# Nanobody mutations against an archaeal CBS domain-containing protein

The target, a CBS domain-containing protein from Archaea: MSKPVITVSKDASIFEAVKLMDNHNIGDVPIVEDDKPVGIITERDILRKVVRKEIDIHNTKVTKIMTKNPVTVSHKASLLEVTRIMSKNNFRRLLVVKKKKLIGIVTAKDIITMMSA

The starting nanobody: QVQLQESGGGLVQPGGSLRLSCAASGDNFTILDMGWYRQAPGHQRELVAVKSRGGSATYTESVKGRFTISRDNARKMVYLQMNSLKPEDTAVYYCNALASRTSGNVITVYGYWGQGTQVTVSS

Backbone model:
Amino acid sequence: MSKPVITVSKDASIFEAVKLMDNHNIGDVPIVEDDKPVGIITERDILRKVVRKEIDIHNTKVTKIMTKNPVTVSHKASLLEVTRIMSKNNFRRLLVVKKKKLIGIVTAKDIITMMSA
Amino acid sequence: QVQLQESGGGLVQPGGSLRLSCAASGDNFTILDMGWYRQAPGHQRELVAVKSRGGSATYTESVKGRFTISRDNARKMVYLQMNSLKPEDTAVYYCNALASRTSGNVITVYGYWGQGTQVTVSS
């Protein structure tokens, strides 16, 4: 369905999450616990919650600044259901779960590609 | 799980040198970054140096030109050559590694820490 989902453990530092964002050129990183998505950190979170507040990125865990309970979609969800969730929440990416475990990600680009096939 | 074991710490006079070593062990993981942090009594742990799997290195400003990080990917080892040591370098030095585990289409990155090795610089 899509490229591998890059995530970080809930025990990771903010610095470790930022390195993943930079190294993989991604604007957000899901936070997982036992393969379950528990949060998400975005580049905007880094700006608002870390840089402006001068937080020590090496000694502060991602859980301190993450957005909890990220929006997910079932692996059984239809294309239409995914599209409606993305539009309603203004999301370009959605986490895909099976039995509450993260198994992938679907992007607006993926949907466009599938519709063009 | 990844386990990290440091060695090479000790007591040295100002101007002296030490070489720290860290071995990573474990299965079902790919080691990404390896590096060193340090913590002096009463201070927050601070980054010293980190080396990516691809070879790039980052140093904190206070150690540039004096410390050199190197890495042996085949043996899963990272080294810190510490030259021109100063009393301000006295700290417990911790090995740190980022490692990934792949499960299906999901890659999860974890941070791991060693137990630390003491470096003391005093006359």
């Amino acid at each position: 369905m899509s490229k591998p989902v890059i995530t970080v453990s809930k025990d990771a530092s903010i610095f470790e999450a930022v390195k993943l964002m930079d190294n993989h050129n991604i604007g957000d990183v899901p936070i997982v616990e036992d393969d379950k998505p528990v949060g998400i950190i975005t580049e905007r979170d880094i700006l608002r919650k870390v840089v402006r507040k001068e937080i020590d990125i090496h000694n502060t865990k991602v859980t301190k600044i993450m957005t909890k309970n990220p929006v997910t979609v079932s692996h059984k969800a239809s294309l239409l259901e995914v599209t409606r969730i993305m539009s309603k929440n203004n999301f370009r990416r959605l986490l895909v779960v099976k039995k509450k475990k993260l198994i992938g990600i679907v992007t607006a680009k993926d949907i466009i590609t599938m519709m063009s096939a | 799980q990844v386990q990290l074991q440091e060695s090479g710490g000790g007591l040295v006079q100002p101007g002296g040198s030490l070489r720290l070593s860290c071995a990573a062990s474990g299965d079902n993981f790919t080691i990404l970054d390896m590096g060193w942090y340090r913590q002096a009594p009463g201070h927050q742990r601070e980054l010293v140096a980190v080396k990516s799997r691809g070879g790039s290195a980052t140093y904190t400003e206070s150690v540039k030109g004096r410390f050199t990080i190197s890495r042996d990917n085949a043996r899963k080892m990272v080294y810190l050559q510490m030259n021109s040591l100063k009393p301000e370098d006295t700290a417990v030095y911790y090995c740190n590694a980022l490692a990934s585990r792949t499960s299906g289409n999901v890659i999860t990155v974890y941070g791991y820490w060693g137990q630390g090795t003491q470096v003391t610089v005093s006359s």

Every structure and binding outcome here comes from a predictive model rather than an experiment. Residues are numbered sequentially along each chain, not by an antibody scheme.

The site spans a target strand (V5 to S9), neighbouring strand residues (V32, K101 to G104), a helix (F15, E16, K19, L20) and loop residues including D35, H58 and N59. The nanobody's CDR3 runs alongside the first strand, pairing backbone to backbone through N105, I107 and V109. Its CDR1 residue D33 forms a salt bridge with target K19, while framework residues Y37, R45 and L47 meet the target's H58 and N59.

Each mutant is built on, and compared with, the running best, initially the starting nanobody. All mutations are in the nanobody.

## 1. V109L

V109, in CDR3, makes backbone hydrogen bonds with target T7 and S9 and rests against L20. With leucine here, the nanobody is far less likely to bind, by the model, and has no reliable placement. Leucine is longer and lacks valine's strand-favouring β-branch, so it may crowd L20 or loosen the pairing.

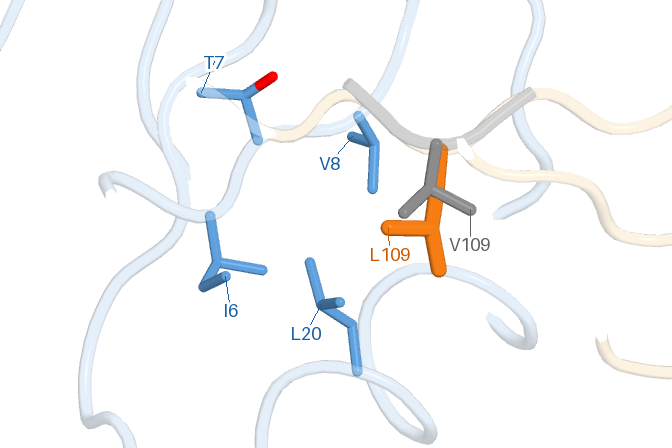
V109L beside target I6, T7, V8 and L20, with the old side chain gray, the new one orange and target residues blue. Only one of the repeated predictions is pictured each time, with dashes for its possible hydrogen bonds; a bond that most other predictions lack is treated as absent in the text.

## 2. I107P

I107 lies against target P4 and I6, and its backbone hydrogen-bonds to V5 and T7. The proline mutant falls far behind in the prediction, with no dependable bound structure. Proline has no backbone NH to donate, which probably breaks the middle of the strand pairing.

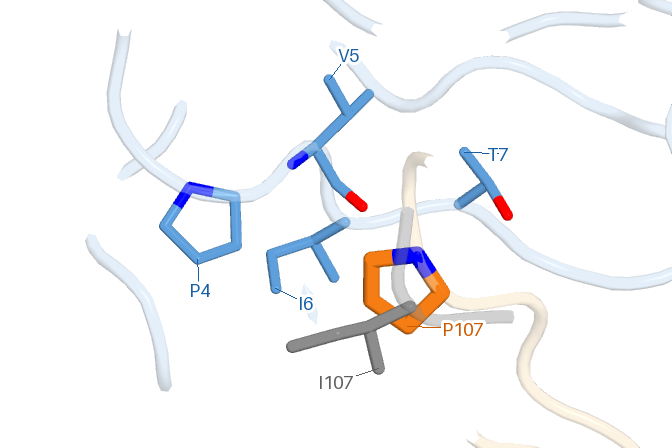
I107P overlaid on the earlier design's pose, with target P4, V5, I6 and T7.

## 3. Y110M

Y110, further along CDR3, leans on target S9. Methionine makes the modelled interaction much weaker and leaves the pose uncertain. A flexible chain may be a poor substitute for a broad, rigid ring.

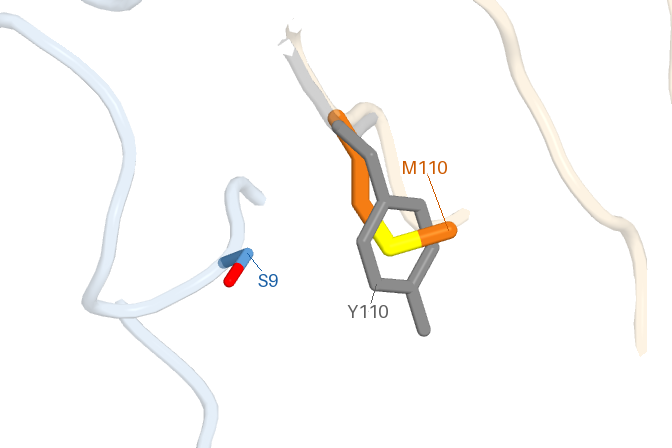
Y110M next to target S9.

## 4. T108D and V109L

T108 hydrogen-bonds to target T7 and touches V32, while V109 pairs with the strand and meets L20. This double mutant is predicted to bind far more weakly, and the model cannot place it with confidence. V109L alone already gives a large drop, so the aspartate's effect is unknown.

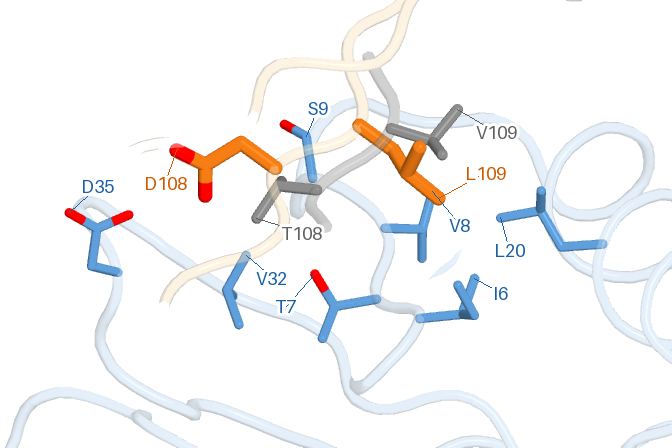
V109L and T108D superimposed on the earlier design's pose, with target I6, T7, V8, S9, L20, V32 and D35.

## 5. N105D

N105 hydrogen-bonds to the backbone of target K3 and pairs its own backbone with V5. The aspartate mutant comes out behind in the prediction, without a trustworthy pose. The shape is nearly unchanged, so the new negative charge may be unwelcome beside the target's backbone carbonyls.

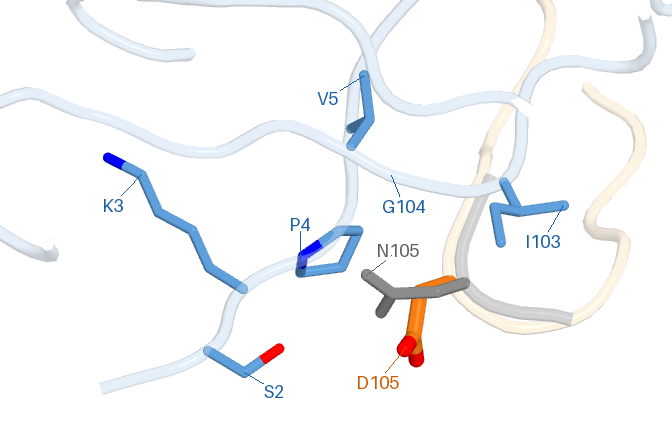
N105D among target S2, K3, P4, V5, I103 and G104.

## 6. G111R

G111, in CDR3, only grazes target E16. With arginine, predicted binding is essentially unchanged, and the starting design remains the running best. R111 forms a salt bridge with E16 and hydrogen-bonds to S13 and the H58 backbone, while nanobody T108 gains contact with target V8. The cost of ordering so long a side chain may cancel these gains.

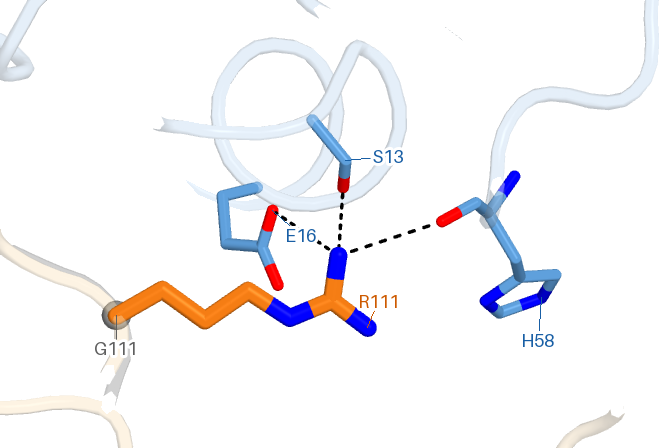
G111R with target S13, E16 and H58.

## 7. N105P and V109T

N105 bonds to the backbones of target K3 and V5, and V109 to those of T7 and S9, with its side chain on L20. The modelled interaction gets stronger, and this mutant becomes the running best.

P105 gives up the K3 bond, keeps the V5 pairing and rests on target I103. T109 preserves valine's contacts, and nanobody T108 now touches target S9. Proline may stiffen the loop, while threonine retains the small, branched shape that leucine lacks. Neither mutation is tested alone, so the credit cannot be divided.

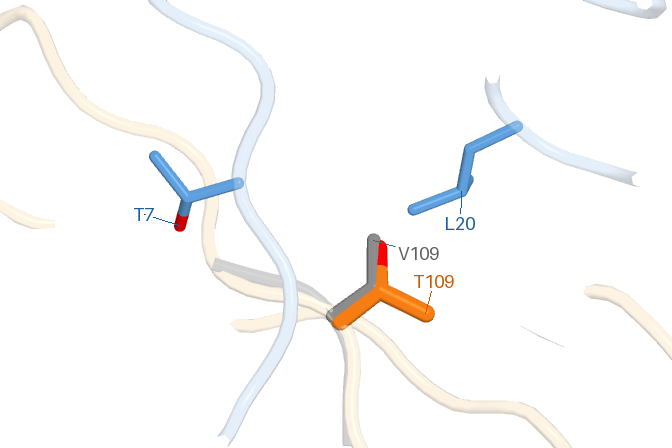
V109T beside target T7 and L20.

## 8. S103T and Y110L

S103, in CDR3, just brushes target D35, and Y110 lies on S9. Together these mutations make binding much less likely, by the model, and no convincing complex emerges. Losing the ring is a plausible cause, given Y110M, but S103T may contribute.

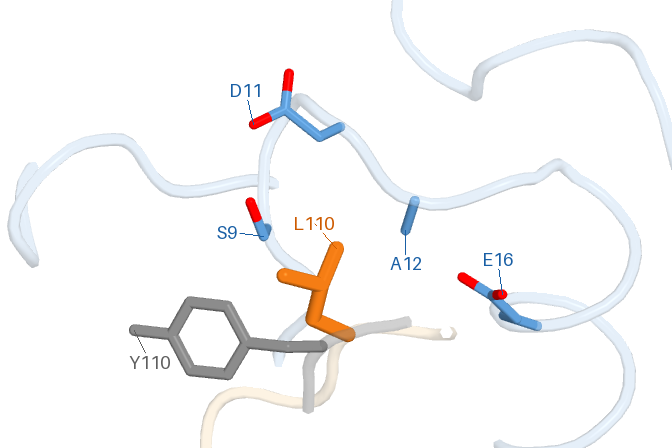
Y110L near target S9, D11, A12 and E16.

## 9. I107Q

I107 covers target P4 and I6 from the middle of the paired strand. Glutamine is predicted to bind much more weakly. The backbone bonds to V5 and T7 survive, as does contact with I6, but contact with P4 disappears. Pairing alone seems insufficient, and a polar amide probably suits this hydrophobic patch poorly.

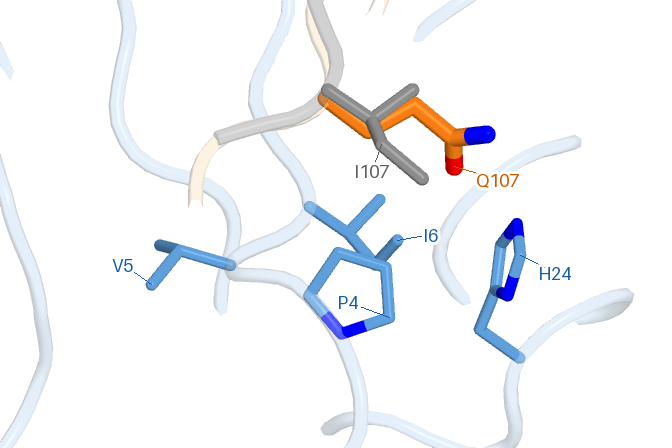
I107Q with target P4, V5, I6 and H24.

## 10. G111S

G111 has no side chain and scarcely reaches target E16. The serine mutant comes out ahead in the prediction and takes over as the running best. S111 hydrogen-bonds to E16. Unlike arginine, serine has little flexibility to lose on binding, which may explain why its modest contact pays.

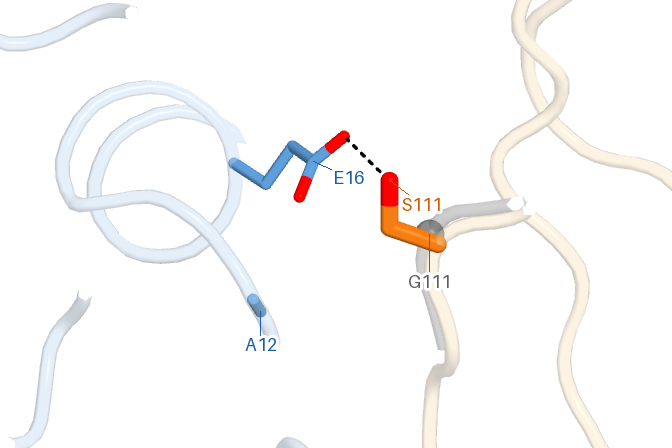
G111S beside target A12 and E16.

## 11. L98I

L98, early in CDR3, sits against target E16. With isoleucine, the modelled interaction gets weaker. I98 still touches E16, so the contacts do not explain the loss.

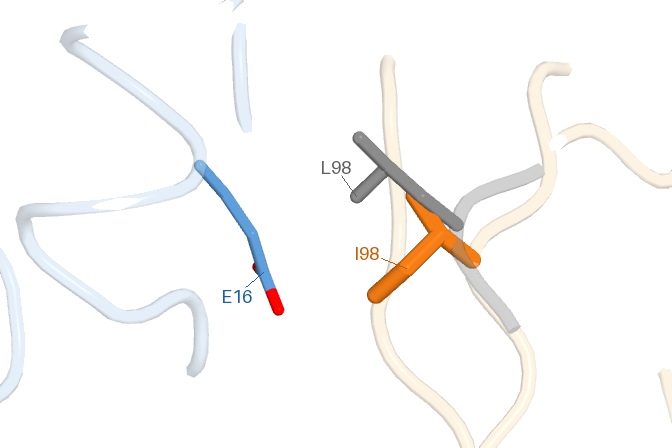
L98I against target E16.

## 12. Y110V

Y110 rests on target S9. The valine mutant is far less likely to bind, by the model. V110 hardly reaches S9, and nanobody T108 loses its contact with target V32. Every replacement tried here removes the ring, suggesting that its flat surface helps seat this part of CDR3.

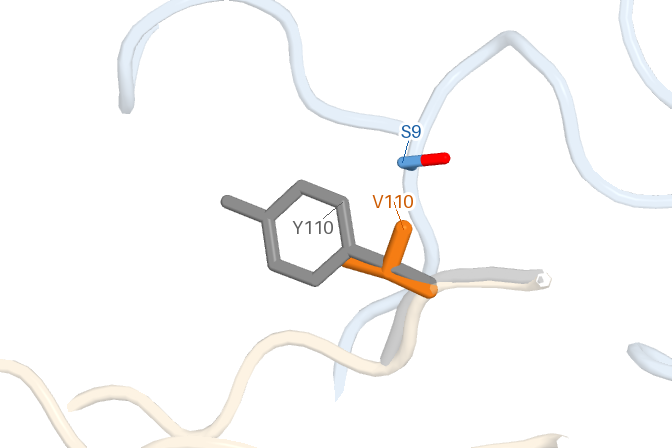
Y110V next to target S9.

## 13. P105I

P105 pairs with target V5 and touches I103. Isoleucine comes out level in the prediction, so proline stays. I105 keeps the backbone bond and lies against V5 and G104 instead of I103. Proline's rigidity therefore seems dispensable, and either nonpolar side chain finds a surface to rest on.

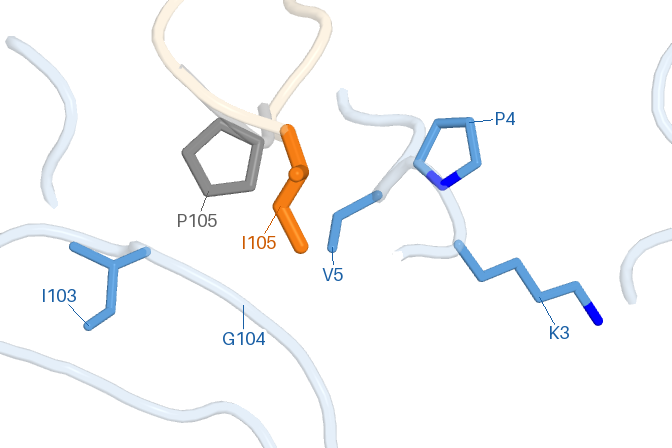
P105I among target K3, P4, V5, I103 and G104.

## 14. N96T

N96, at the base of CDR3, has only marginal contact with target E16. Threonine leaves the nanobody far behind in the prediction, with no credible pose. So slight a contact cannot explain this; asparagine may instead support the loop's shape.

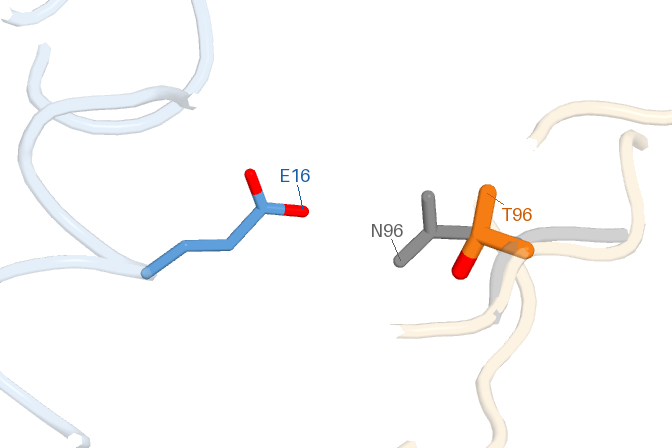
N96T laid over the earlier design's pose, with target E16.

## 15. I107F

I107 fits against target P4 and I6 while its backbone holds V5 and T7. With phenylalanine, the modelled interaction becomes much weaker and the placement unreliable. Hydrophobicity is apparently not enough: the ring may be too bulky, and like proline and glutamine it lacks isoleucine's β-branch.

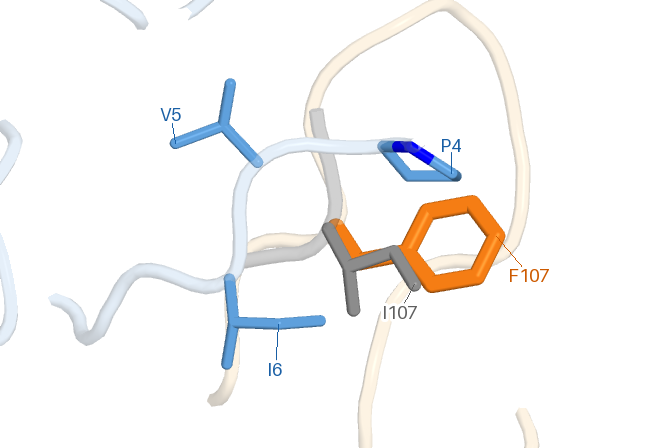
I107F with target P4, V5 and I6.

## 16. S103R

S103 sits at the edge of contact with target D35. The arginine mutant is predicted to bind more tightly and becomes the running best. R103 lies along D35, forms a salt bridge with it and hydrogen-bonds to the backbone of target L102, although nanobody P105 loses contact with target I103. Arginine's reach and positive charge likely suit this acidic spot.

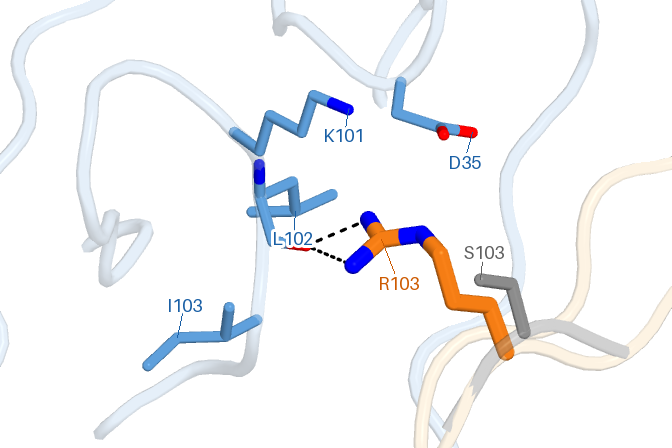
S103R with target D35, K101, L102 and I103.

## 17. V50I

V50, in CDR2, makes only glancing contact with target K19. Isoleucine is more likely to bind, by the model, and is kept. I50 reaches target F15, so its extra carbon probably adds hydrophobic contact with the helix while preserving the branched shape.

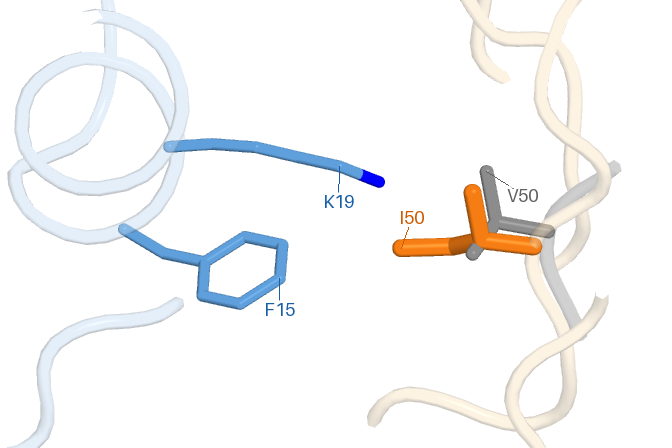
V50I beside target F15 and K19.

## What the target wants

The best design overall carries V50I, S103R, N105P, V109T and G111S: QVQLQESGGGLVQPGGSLRLSCAASGDNFTILDMGWYRQAPGHQRELVAIKSRGGSATYTESVKGRFTISRDNARKMVYLQMNSLKPEDTAVYYCNALASRTRGPVITTYSYWGQGTQVTVSS

It is predicted to bind far more tightly than the starting nanobody, with a confidently modelled interface.

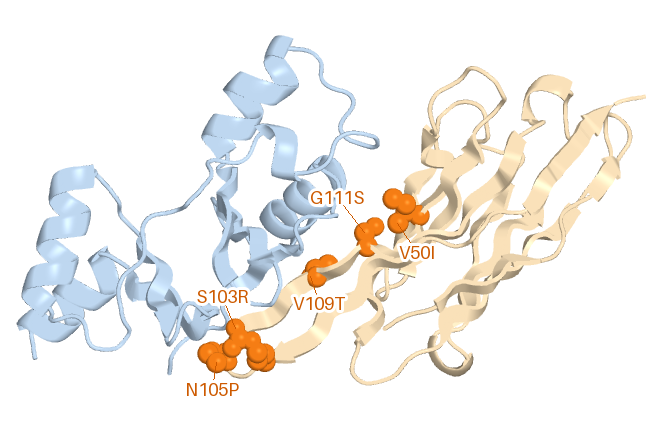
The whole final complex, with the target pale blue, the nanobody pale orange and side chains that differ from the start as orange spheres.

Above all, the predictions favour a CDR3 that pairs with the target's V5 to S9 strand. They prefer isoleucine at nanobody position 107, over target P4 and I6; a small β-branched residue at 109, against L20; and tyrosine at 110, on S9. Position 105 accepts proline or isoleucine. Nanobody T108 and V106 complete this stretch, the latter lying on target L102 and I103.

Around that core, the model favours arginine at 103 for target D35, which also forms a salt bridge with nanobody R101 in the final complex. It prefers serine at 111 for E16, where arginine's added contacts bring no predicted gain, and isoleucine at 50 for F15. Nanobody D33 on target K19 and the framework contacts with H58 and N59 are present in both starting and final designs, though no mutant tests them.

The predictions argue against proline, glutamine or phenylalanine at 107, leucine at 109, aspartate at 105 and loss of the ring at 110. They also favour leaving N96 and L98 in place, even though their contacts with the target do not reveal why.